# Editing a 63-residue minibinder against a bacterial ABC-three component protein

The target is an ABC-three component systems C-terminal domain-containing protein from Bacteria. Every structure here is a computed model, and whether an edit helped, hurt or left binding alone was also judged by computation, not measured at the bench.

Target sequence: MLKKTNQNNANISGSKNKIIGGDDNSQTNNYLGSNGKLSSLFEKLKGSVDNSEEIEKISNNLKRYTTRRDTIGLEQKLINADKSYLYEDFAWLKQEFHKKLVYYQNYEPAQEIFAFILAIVLEKYINLIKPMLREGIAEREILATISNDVVKPILDLIESEGCDDIIGLSSTEIQGMFHYLTGNCHINWKV

Starting binder sequence: MTEYEKFAKENPEVYKEVLKILKKGIETGEELSAQKEIQKGLTAKGINIFIDVDFFIDEILNL

This is the structural model for those sequences.
């Protein structure tokens, strides 16, 4: 097949749609590294919940995000960053995610889902938010960037893969992951 | 009075047990399992509060 180049003199065609770029035009979240993995994990989770297939052990993949690096907690971390006025809202968001984490912790596919998404949140913090904090970027812009470049892409990924999200990972829970990681000292608001 | 202060005042023996379980979870790196044990125990006693470890950090360190 000739390369799919110009079209009106196309003497060809077959190609049917192999020239289309439709999937690439979907703006898939390939940068998040999912490629259908998240949807598959949600299917396994529904099967595990429906069949009561539980495990007691928390995998090392999840433990790396749920093990506390310091014992000072979310409130004191925000006080140290001169942001104590954000504590009430951040604590509520953290708690909503934390409830889901505790409830689903004994389903192995849920552990994988949490670990996968927490890894993305932390990567975005390290590579995007932390440098902005170090540069002294205004709080309103930091919060907007978290909303637009951390939370929204993850929600879009869940939607675009057609995940059967029985955990209920809305914007509340994804924001809660950011604040959960702050509370256990993987994320710091003072850099 | 916060809901956690009320919980501790109204349920002093449960509160002591919650702090012990949380401390062990922190020391062993098993906070998530400890949290589930606590929530199951509270539910069984008809106590509907979600225990936020971060709120109790100072009390746990002083055990």
């Amino acid at each position: 097949m000739l390369k799919k180049t110009n079209q009106n003199n196309a003497n060809i065609s077959g190609s049917k749609n192999k020239i289309i770029g439709g999937d690439d035009n979907s703006q898939t979240n390939n940068y998040l590294g999912s490629n259908g993995k998240l949807s598959s994990l949600f299917e396994k989770l529904k099967g595990s919940v429906d069949n009561s297939e539980e495990i007691e052990k928390i995998s090392n993949n999840l433990k790396r995000y749920t093990t506390r690096r310091d014992t000072i907690g979310l409130e004191q971390k925000l006080i140290n960053a001169d942001k104590s006025y954000l504590y009430e809202d951040f604590a509520w968001l953290k708690q909503e995610f934390h409830k889901k984490l505790v409830y689903y912790q004994n389903y192995e596919p849920a552990q994988e889902i949490f670990a996968f998404i927490l890894a993305i949140v932390l990567e975005k913090y390290i590579n995007l938010i932390k440098p902005m904090l170090r540069e002294g970027i205004a709080e309103r812009e930091i919060l907007a960037t978290i909303s637009n470049d951390v939370v929204k892409p993850i929600l879009d990924l869940i939607e675009s893969e057609g995940c059967d999200d029985i955990i209920g990972l809305s914007s509340t829970e994804i924001q809660g992951m950011f604040h959960y990681l702050t509370g256990n000292c993987h994320i710091n608001w003072k850099v | 009075m916060t809901e956690y202060e009320k919980f501790a005042k109204e349920n002093p023996e449960v509160y002591k047990e919650v702090l012990k379980i949380l401390k062990k979870g922190i020391e062993t790196g098993e906070e998530l399992s400890a949290q589930k044990e606590i929530q199951k125990g509270l539910t069984a006693k008809g106590i509907n509060i979600f225990i936020d470890v971060d709120f109790f950090i100072d009390e746990i360190l002083n055990l």

The binder is a small helical protein that sits mostly against target helices, with a few contacts to target loops. Three of its segments make the modelled interface. The first is the start of its third helix and the residue just before it. There, Glu30 paired with the target's Lys63 and Glu31 with its Arg68, while Leu32 sat against Ile58, Thr66 and Leu101. Further along that helix, Gln35 touched the target's Val102, and Lys36 reached Gln105 and Asn106.

The second segment is a loop. Its Phe50 lay among the target's Gln95, His98, Lys99 and Val102, and its Asp52 formed a salt bridge with Lys94. The third is the binder's last helix, where Asp54 bridged the target's Arg68 and Lys94 and Ile57 rested on Thr71.

Each mutant below was compared with the baseline, meaning the best design up to that point.

## 1. Asp58Lys

The first mutant carried Asp58Lys, a charge reversal on the binder's last helix. The modelled interface was essentially unchanged, so the starting design remained the baseline. Asp58 had no lasting contact with the target, and Lys58 only grazed the target's Gln76. With so little touching on either side of the edit, a neutral result is unsurprising.

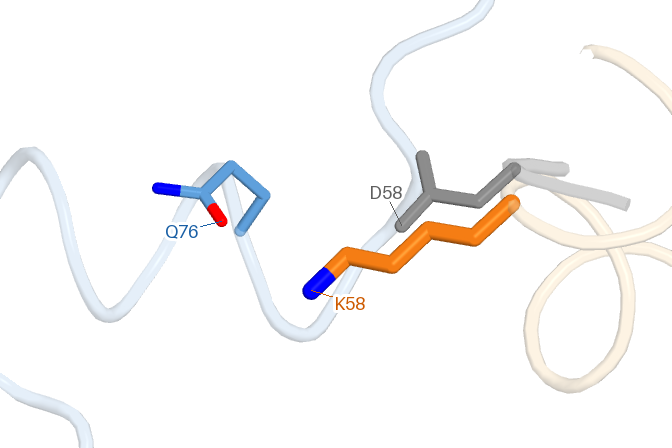
Close-up of Asp58Lys near the target's Gln76, with the old side chain in gray, the new one in orange and the target residue in blue. These views use one predicted model apiece and draw its polar contacts as dashes; the text follows the consensus of the predictions, so the two can differ.

## 2. Asn48Asp and Phe55Glu

This mutant paired Asn48Asp, in the loop, with Phe55Glu, on the last helix. Together they were predicted to improve binding, and both were carried into the new baseline. Residue 48 touched nothing on the target before or after. Phe55 had also lacked a steady contact, whereas Glu55 hydrogen-bonded to the target's Tyr87, though it also sat near Glu75, a like charge. The new polar contact may have helped, but the edits were made together and neither can be given the credit.

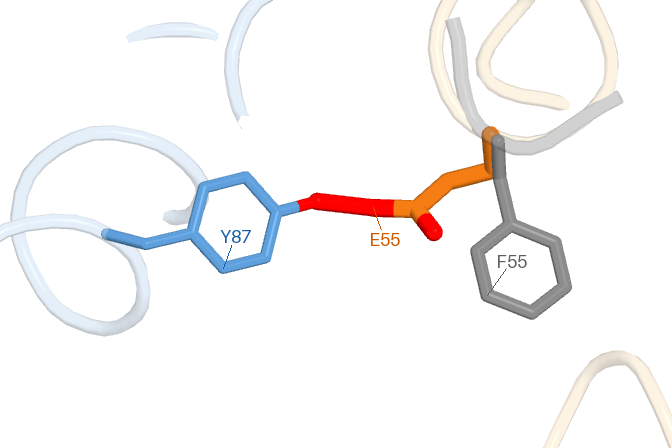
Close-up of Phe55Glu beside the target's Tyr87.

## 3. Asp54Glu

Asp54Glu kept the acid and lengthened its side chain by one carbon. The modelled interface deteriorated sharply, and the baseline stood. Asp54 had bridged both Arg68 and Lys94 of the target. Glu54 kept the Lys94 bridge and gained a hydrogen bond to the backbone of Leu74, but only packed against Arg68. Nearby, the binder's Glu31 lost its own contact with Arg68. The weaker hold on that arginine is a plausible reason for the drop.

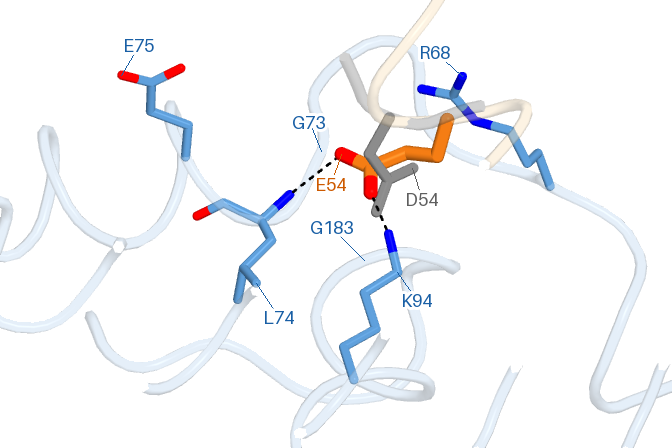
Close-up of Asp54Glu with the target's Arg68, Gly73, Leu74, Glu75, Lys94 and Gly183.

## 4. Asp52Leu and Leu61Lys

Here Asp52Leu, in the loop, came with Leu61Lys, near the end of the last helix. The pair was predicted to impair binding badly, and neither edit was kept. Asp52 had formed a salt bridge with the target's Lys94; Leu52 made only faint contact with Ala91, Gln95 and His98. Lys61 stayed against Thr71 and added a hydrogen bond to its backbone. Losing the charge pair at 52 is the likelier problem, but this mutant alone cannot separate the two edits.

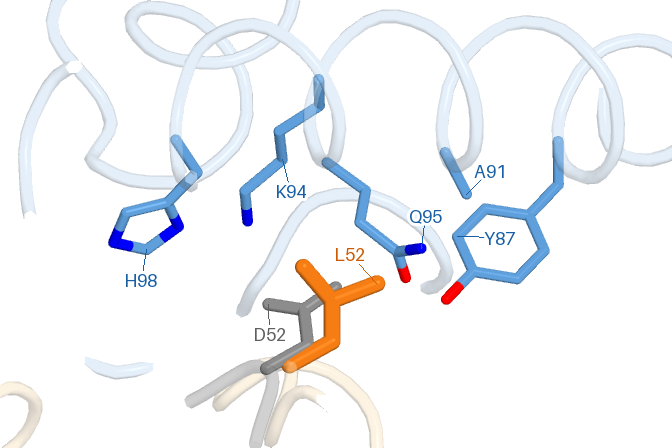
Close-up of Asp52Leu with the target's Tyr87, Ala91, Lys94, Gln95 and His98.

## 5. Phe50Ser

Phe50Ser swapped a large aromatic side chain in the loop for a small polar one. The modelled interface became far worse, leaving the baseline in place. Phe50 had packed against the target's Gln95, His98, Lys99 and Val102. For the serine mutant, the model gave no reliable placement against the target, so there were no new contacts to read. Serine is too small to fill the space of a phenylalanine, which probably explains the loss.

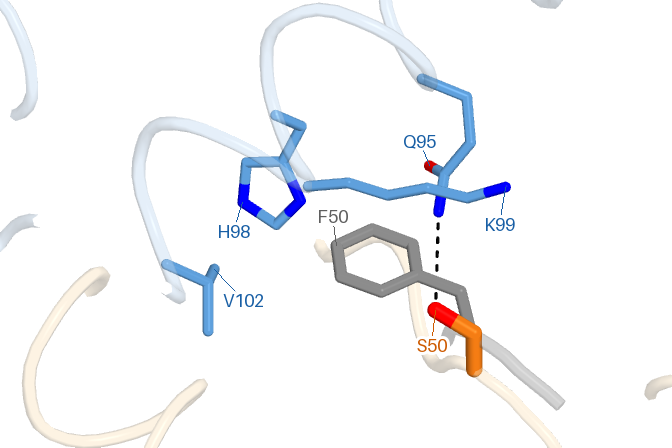
Close-up of Phe50Ser with the target's Gln95, His98, Lys99 and Val102.

## 6. Leu32Ser

Leu32Ser made a similar exchange on the binder's third helix, from greasy to small and polar. It was predicted to impair binding, though less drastically than the previous edit, and was dropped. Leu32 had packed against the target's Ile58, Thr66, Leu101, Val102 and Gln105. Ser32 gave up that packing for a hydrogen bond to Thr66, while the binder's backbone at this position kept its hydrogen bond to Gln105. The lost hydrophobic contact likely outweighed the polar one gained.

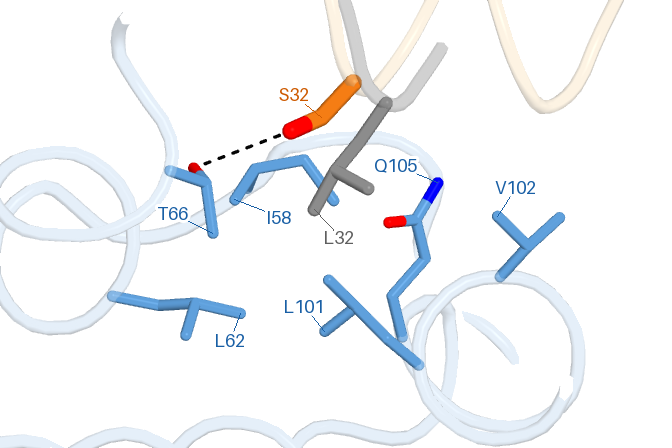
Close-up of Leu32Ser with the target's Ile58, Leu62, Thr66, Leu101, Val102 and Gln105.

## 7. Asp54Ile

Asp54Ile put a branched hydrophobic residue where the acid had been. A large deterioration of the modelled interface followed, and the aspartate stayed. The baseline's Asp54 bridged the target's Arg68 and Lys94 and packed against Gly73 and Gly183. With isoleucine, the binder could not be placed dependably, so its contacts cannot be described. An uncharged side chain cannot pair with either basic residue, which fits the result.

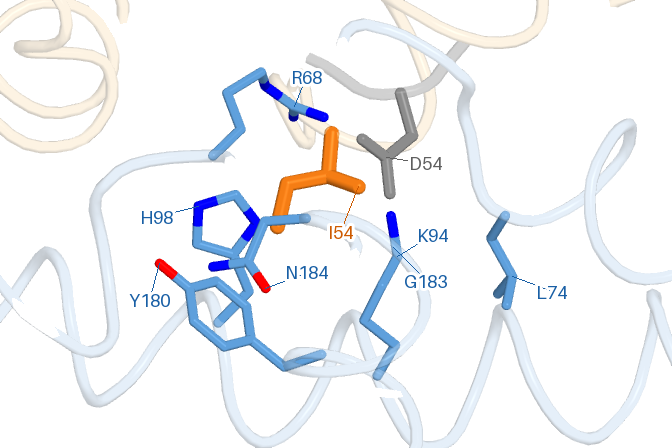
Asp54Ile laid onto the earlier design's pose, near the target's Arg68, Leu74, Lys94, His98, Tyr180, Gly183 and Asn184.

## 8. Asp54Ser

Asp54Ser tried a small, neutral, polar residue at the same position. Predicted binding was again severely impaired, and the baseline did not move. Ser54 held a hydrogen bond to the target's Lys94, but both salt bridges were gone, as was the packing on Gly73 and Gly183. Elsewhere, the binder's Gln35 gained a hydrogen bond to His98. Polarity without charge was apparently a poor substitute for the acid.

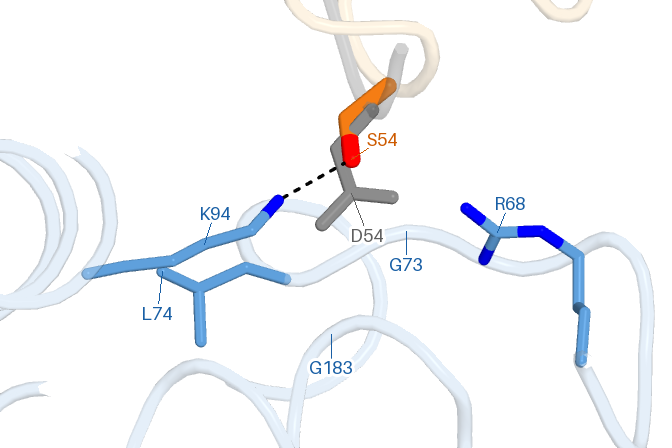
Close-up of Asp54Ser with the target's Arg68, Gly73, Leu74, Lys94 and Gly183.

## 9. Ile47Tyr

Ile47Tyr placed a larger aromatic side chain in the binder's loop. The modelled interface improved, and Tyr47 joined the baseline. Neither Ile47 nor Tyr47 had a steady contact with the target. Other binder residues did gain some: Gln35 packed against His98, Lys36 against Val102, and Asp52 added a hydrogen bond to His98. An indirect effect is possible, but the contacts do not show how residue 47 would cause it.

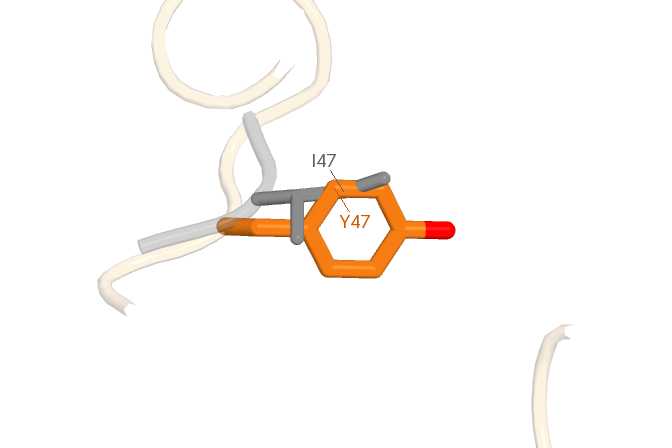
Close-up of Ile47Tyr, with no target residue close enough to be drawn.

## 10. Lys36Gln and Leu61Pro

This mutant joined Lys36Gln, on the third helix, to Leu61Pro, on the last. The two were predicted to impair binding, and both were discarded. Gln36 kept the lysine's packing on the target's Val102 and Gln105 and its hydrogen bond to Asn106, and even added one to the backbone of Val102. Pro61 lost the slight touch Leu61 had on Thr71. Proline often disturbs helices, so it is a reasonable suspect, but neither edit was tested alone.

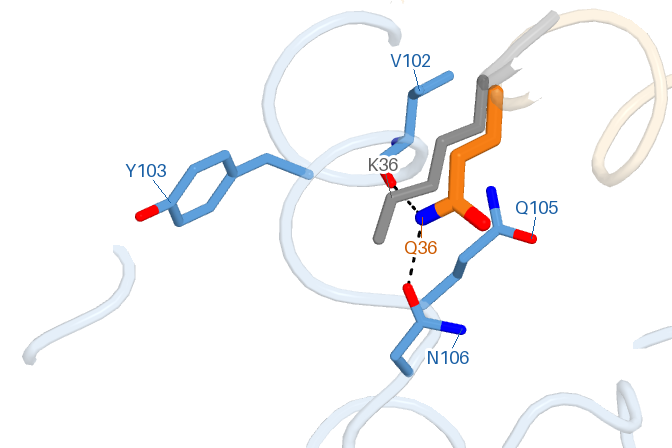
Close-up of Lys36Gln with the target's Val102, Tyr103, Gln105 and Asn106.

## 11. Asp52Gly and Leu61Trp

Asp52Gly removed the loop's acidic side chain, while Leu61Trp enlarged the residue near the end of the last helix. The modelled interface deteriorated greatly, and the baseline was retained. Asp52 had paired with the target's Lys94 and hydrogen-bonded to His98; Gly52 touched neither. Trp61 packed against Thr71 and hydrogen-bonded to its backbone. Those gains did not rescue the mutant, and the missing acid is a likely cause, though the edits remain entangled.

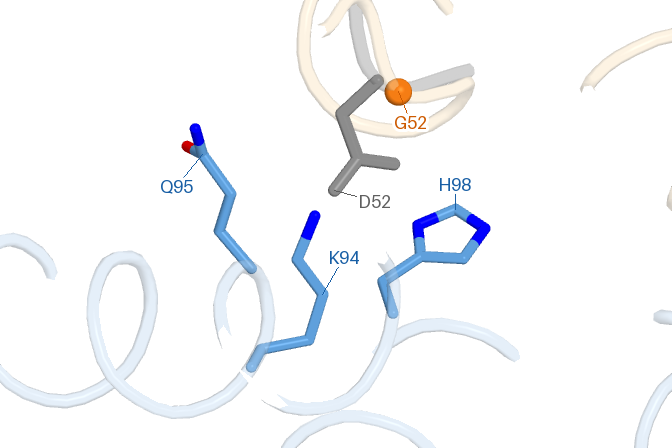
Close-up of Asp52Gly with the target's Lys94, Gln95 and His98.

## 12. Asp52Leu

Asp52Leu now appeared without a partner. It alone was predicted to impair binding severely, so Asp52 stayed. Leu52 packed against the target's Lys94 but lost both the salt bridge to it and the hydrogen bond to His98. Contacts made by the binder's Gln35 and Ile57 thinned as well. Leucine can rest against a lysine but cannot answer its positive charge, which probably accounts for much of the damage.

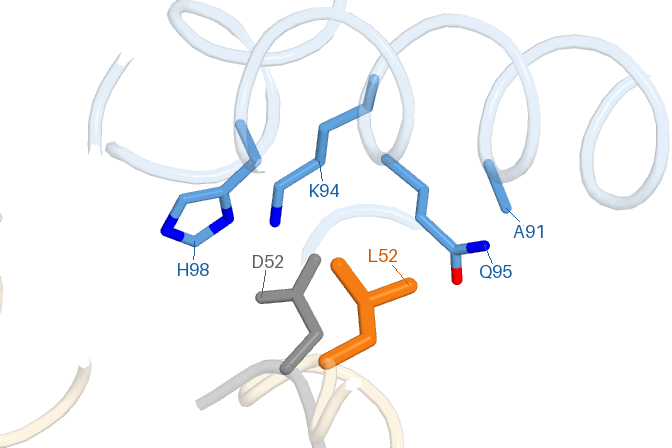
Close-up of Asp52Leu with the target's Ala91, Lys94, Gln95 and His98.

## 13. Glu31Pro

Glu31Pro replaced an acid at the start of the third helix with a rigid, uncharged residue. The modelled interface worsened by a wide margin, and the edit was rejected. Glu31 had packed against the target's Arg68 and formed a salt bridge with it. Pro31 merely brushed Thr66, and the neighboring Leu32 lost its contact with Val102. Loss of the charge pair with Arg68 is the simplest explanation.

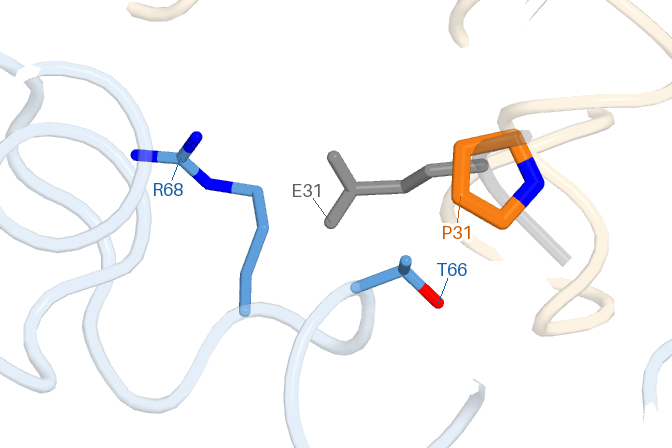
Close-up of Glu31Pro with the target's Thr66 and Arg68.

## 14. Phe56Gln

Phe56Gln exchanged an aromatic residue on the last helix for a polar one. It was predicted to improve binding, and Gln56 became part of the baseline. Neither side chain had a steady contact with the target, and the only listed change nearby was a loss: the binder's Ile57 no longer packed against Ile72. The contacts therefore leave the gain unexplained.

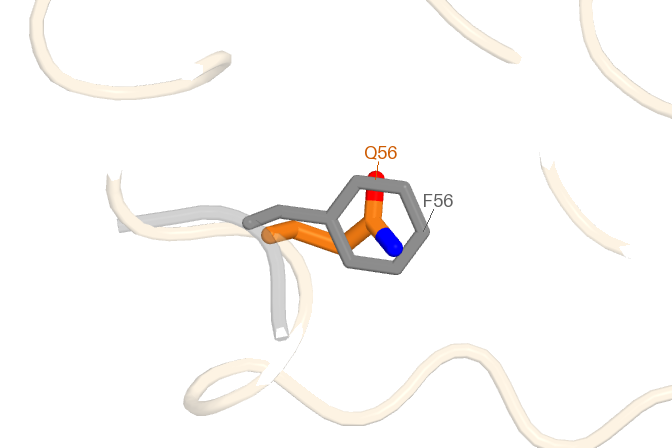
Close-up of Phe56Gln, with no target residue close enough to be drawn.

## 15. Glu30Gln and Asp52Ser

Glu30Gln and Asp52Ser each turned an acid into a neutral polar residue. Together they caused a large predicted loss of binding, and the baseline kept both acids. Gln30 hardly met the target's Lys63, which Glu30 had held by a salt bridge. Ser52 kept a hydrogen bond to Lys94 but lost the charge pairing and the contact with His98. Two lost salt bridges fit the outcome, though their shares cannot be divided.

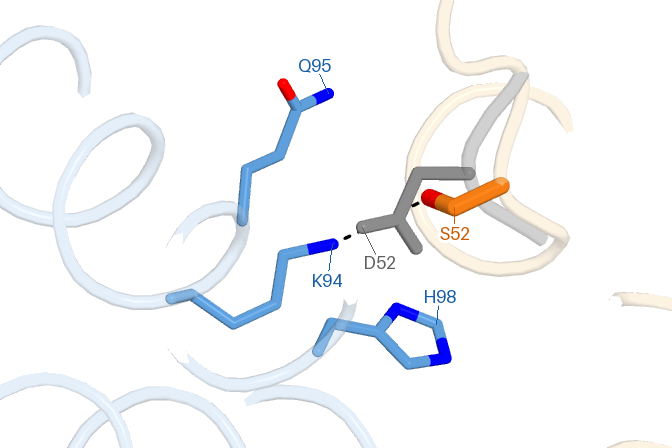
Close-up of Asp52Ser with the target's Lys94, Gln95 and His98.

## 16. Asp52Leu and Glu55Tyr

Asp52Leu returned, this time with Glu55Tyr on the last helix. The modelled interface again deteriorated heavily, and neither edit was adopted. In the baseline, Asp52 and Glu55 both formed salt bridges with the target's Lys94. Leu52 packed against Gln95 and His98 instead, and Tyr55 against Tyr87 and Ala91. The new packing evidently did not make up for removing both acids facing Lys94. Leucine at 52 had already done badly alone; the tyrosine's own effect is unknown.

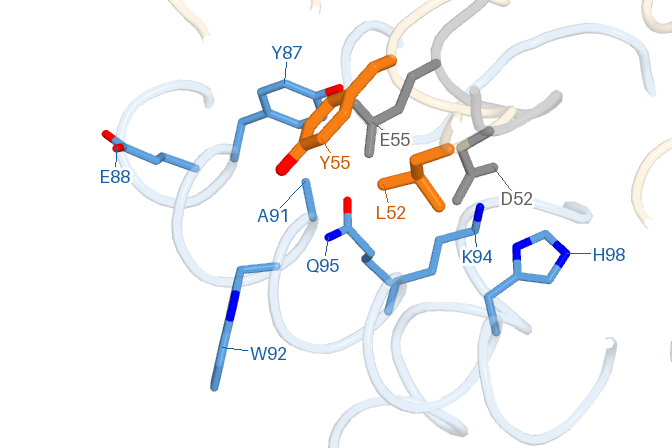
Close-up of Asp52Leu and Glu55Tyr with the target's Tyr87, Glu88, Ala91, Trp92, Lys94, Gln95 and His98.

## 17. Asp54Glu

Asp54Glu was tried again, now in a baseline that also carried Tyr47 and Gln56. This time predicted binding was about level, and Asp54 was kept. Both acids packed against the target's Gly73, Leu74, Lys94 and Gly183, formed a salt bridge with Lys94 and hydrogen-bonded to the backbone of Leu74. That close match fits the neutral result. Why the longer acid was tolerated here and not earlier is less clear.

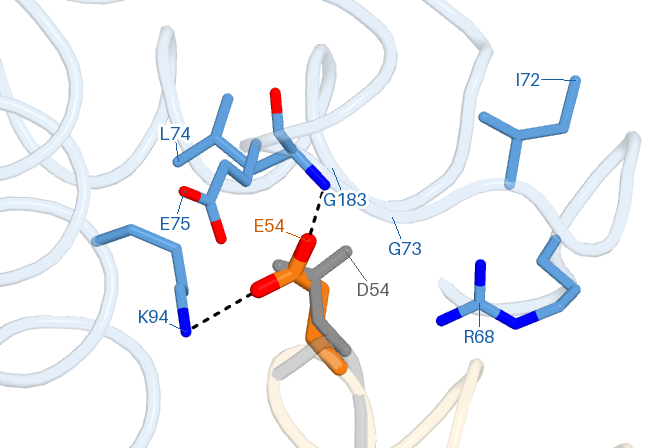
Close-up of Asp54Glu with the target's Arg68, Ile72, Gly73, Leu74, Glu75, Lys94 and Gly183.

## The overall best design

The best design was the baseline from the Phe56Gln mutant. It differs from the start by Ile47Tyr, Asn48Asp, Phe55Glu and Phe56Gln, and its modelled interface is far better than the starting one.

Final binder sequence: MTEYEKFAKENPEVYKEVLKILKKGIETGEELSAQKEIQKGLTAKGYDIFIDVDEQIDEILNL

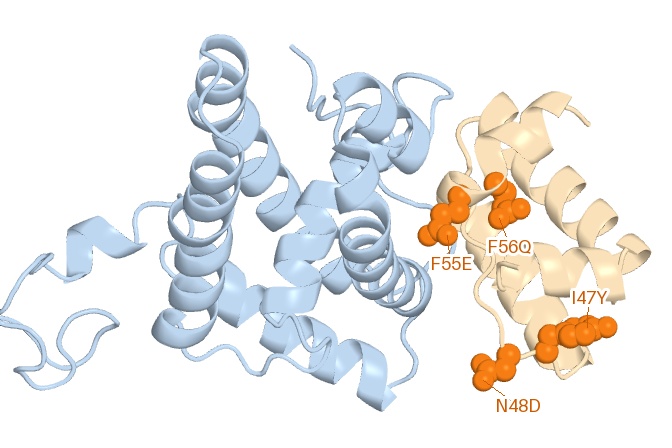
The whole final complex, with the target in pale blue, the binder in pale orange and the side chains that differ from the start as orange spheres.

## What this target wants from a binder

The predictions favor acids facing the target's basic residues. Position 52 most clearly wants aspartate opposite Lys94: leucine alone was far worse, and every mutant with leucine, glycine or serine there lost heavily. Position 54 also wants an acid. Isoleucine and serine failed, while glutamate did badly in one baseline and held level in a later one, so aspartate is the safer choice. Glu31 suits Arg68, and proline was a poor replacement. Glu30 opposite Lys63 looks worth keeping, but was never tested alone.

Between these charges, the predictions favor hydrophobic bulk: phenylalanine at 50, against Gln95, His98 and Lys99, and leucine at 32, near Leu101 and Val102. Serine was costly at both.

Glutamate at 55 can pair with Lys94, but it arrived together with Asp48, so its own value is uncertain. Tyr47 and Gln56 were each favored alone without touching the target, a reminder that contacts do not explain everything. Positions 36 and 61 were changed only in combination, so advice there stays tentative.

Above all, avoid neutralizing the acids at 31, 52 and 54, or shrinking the side chains at 32 and 50.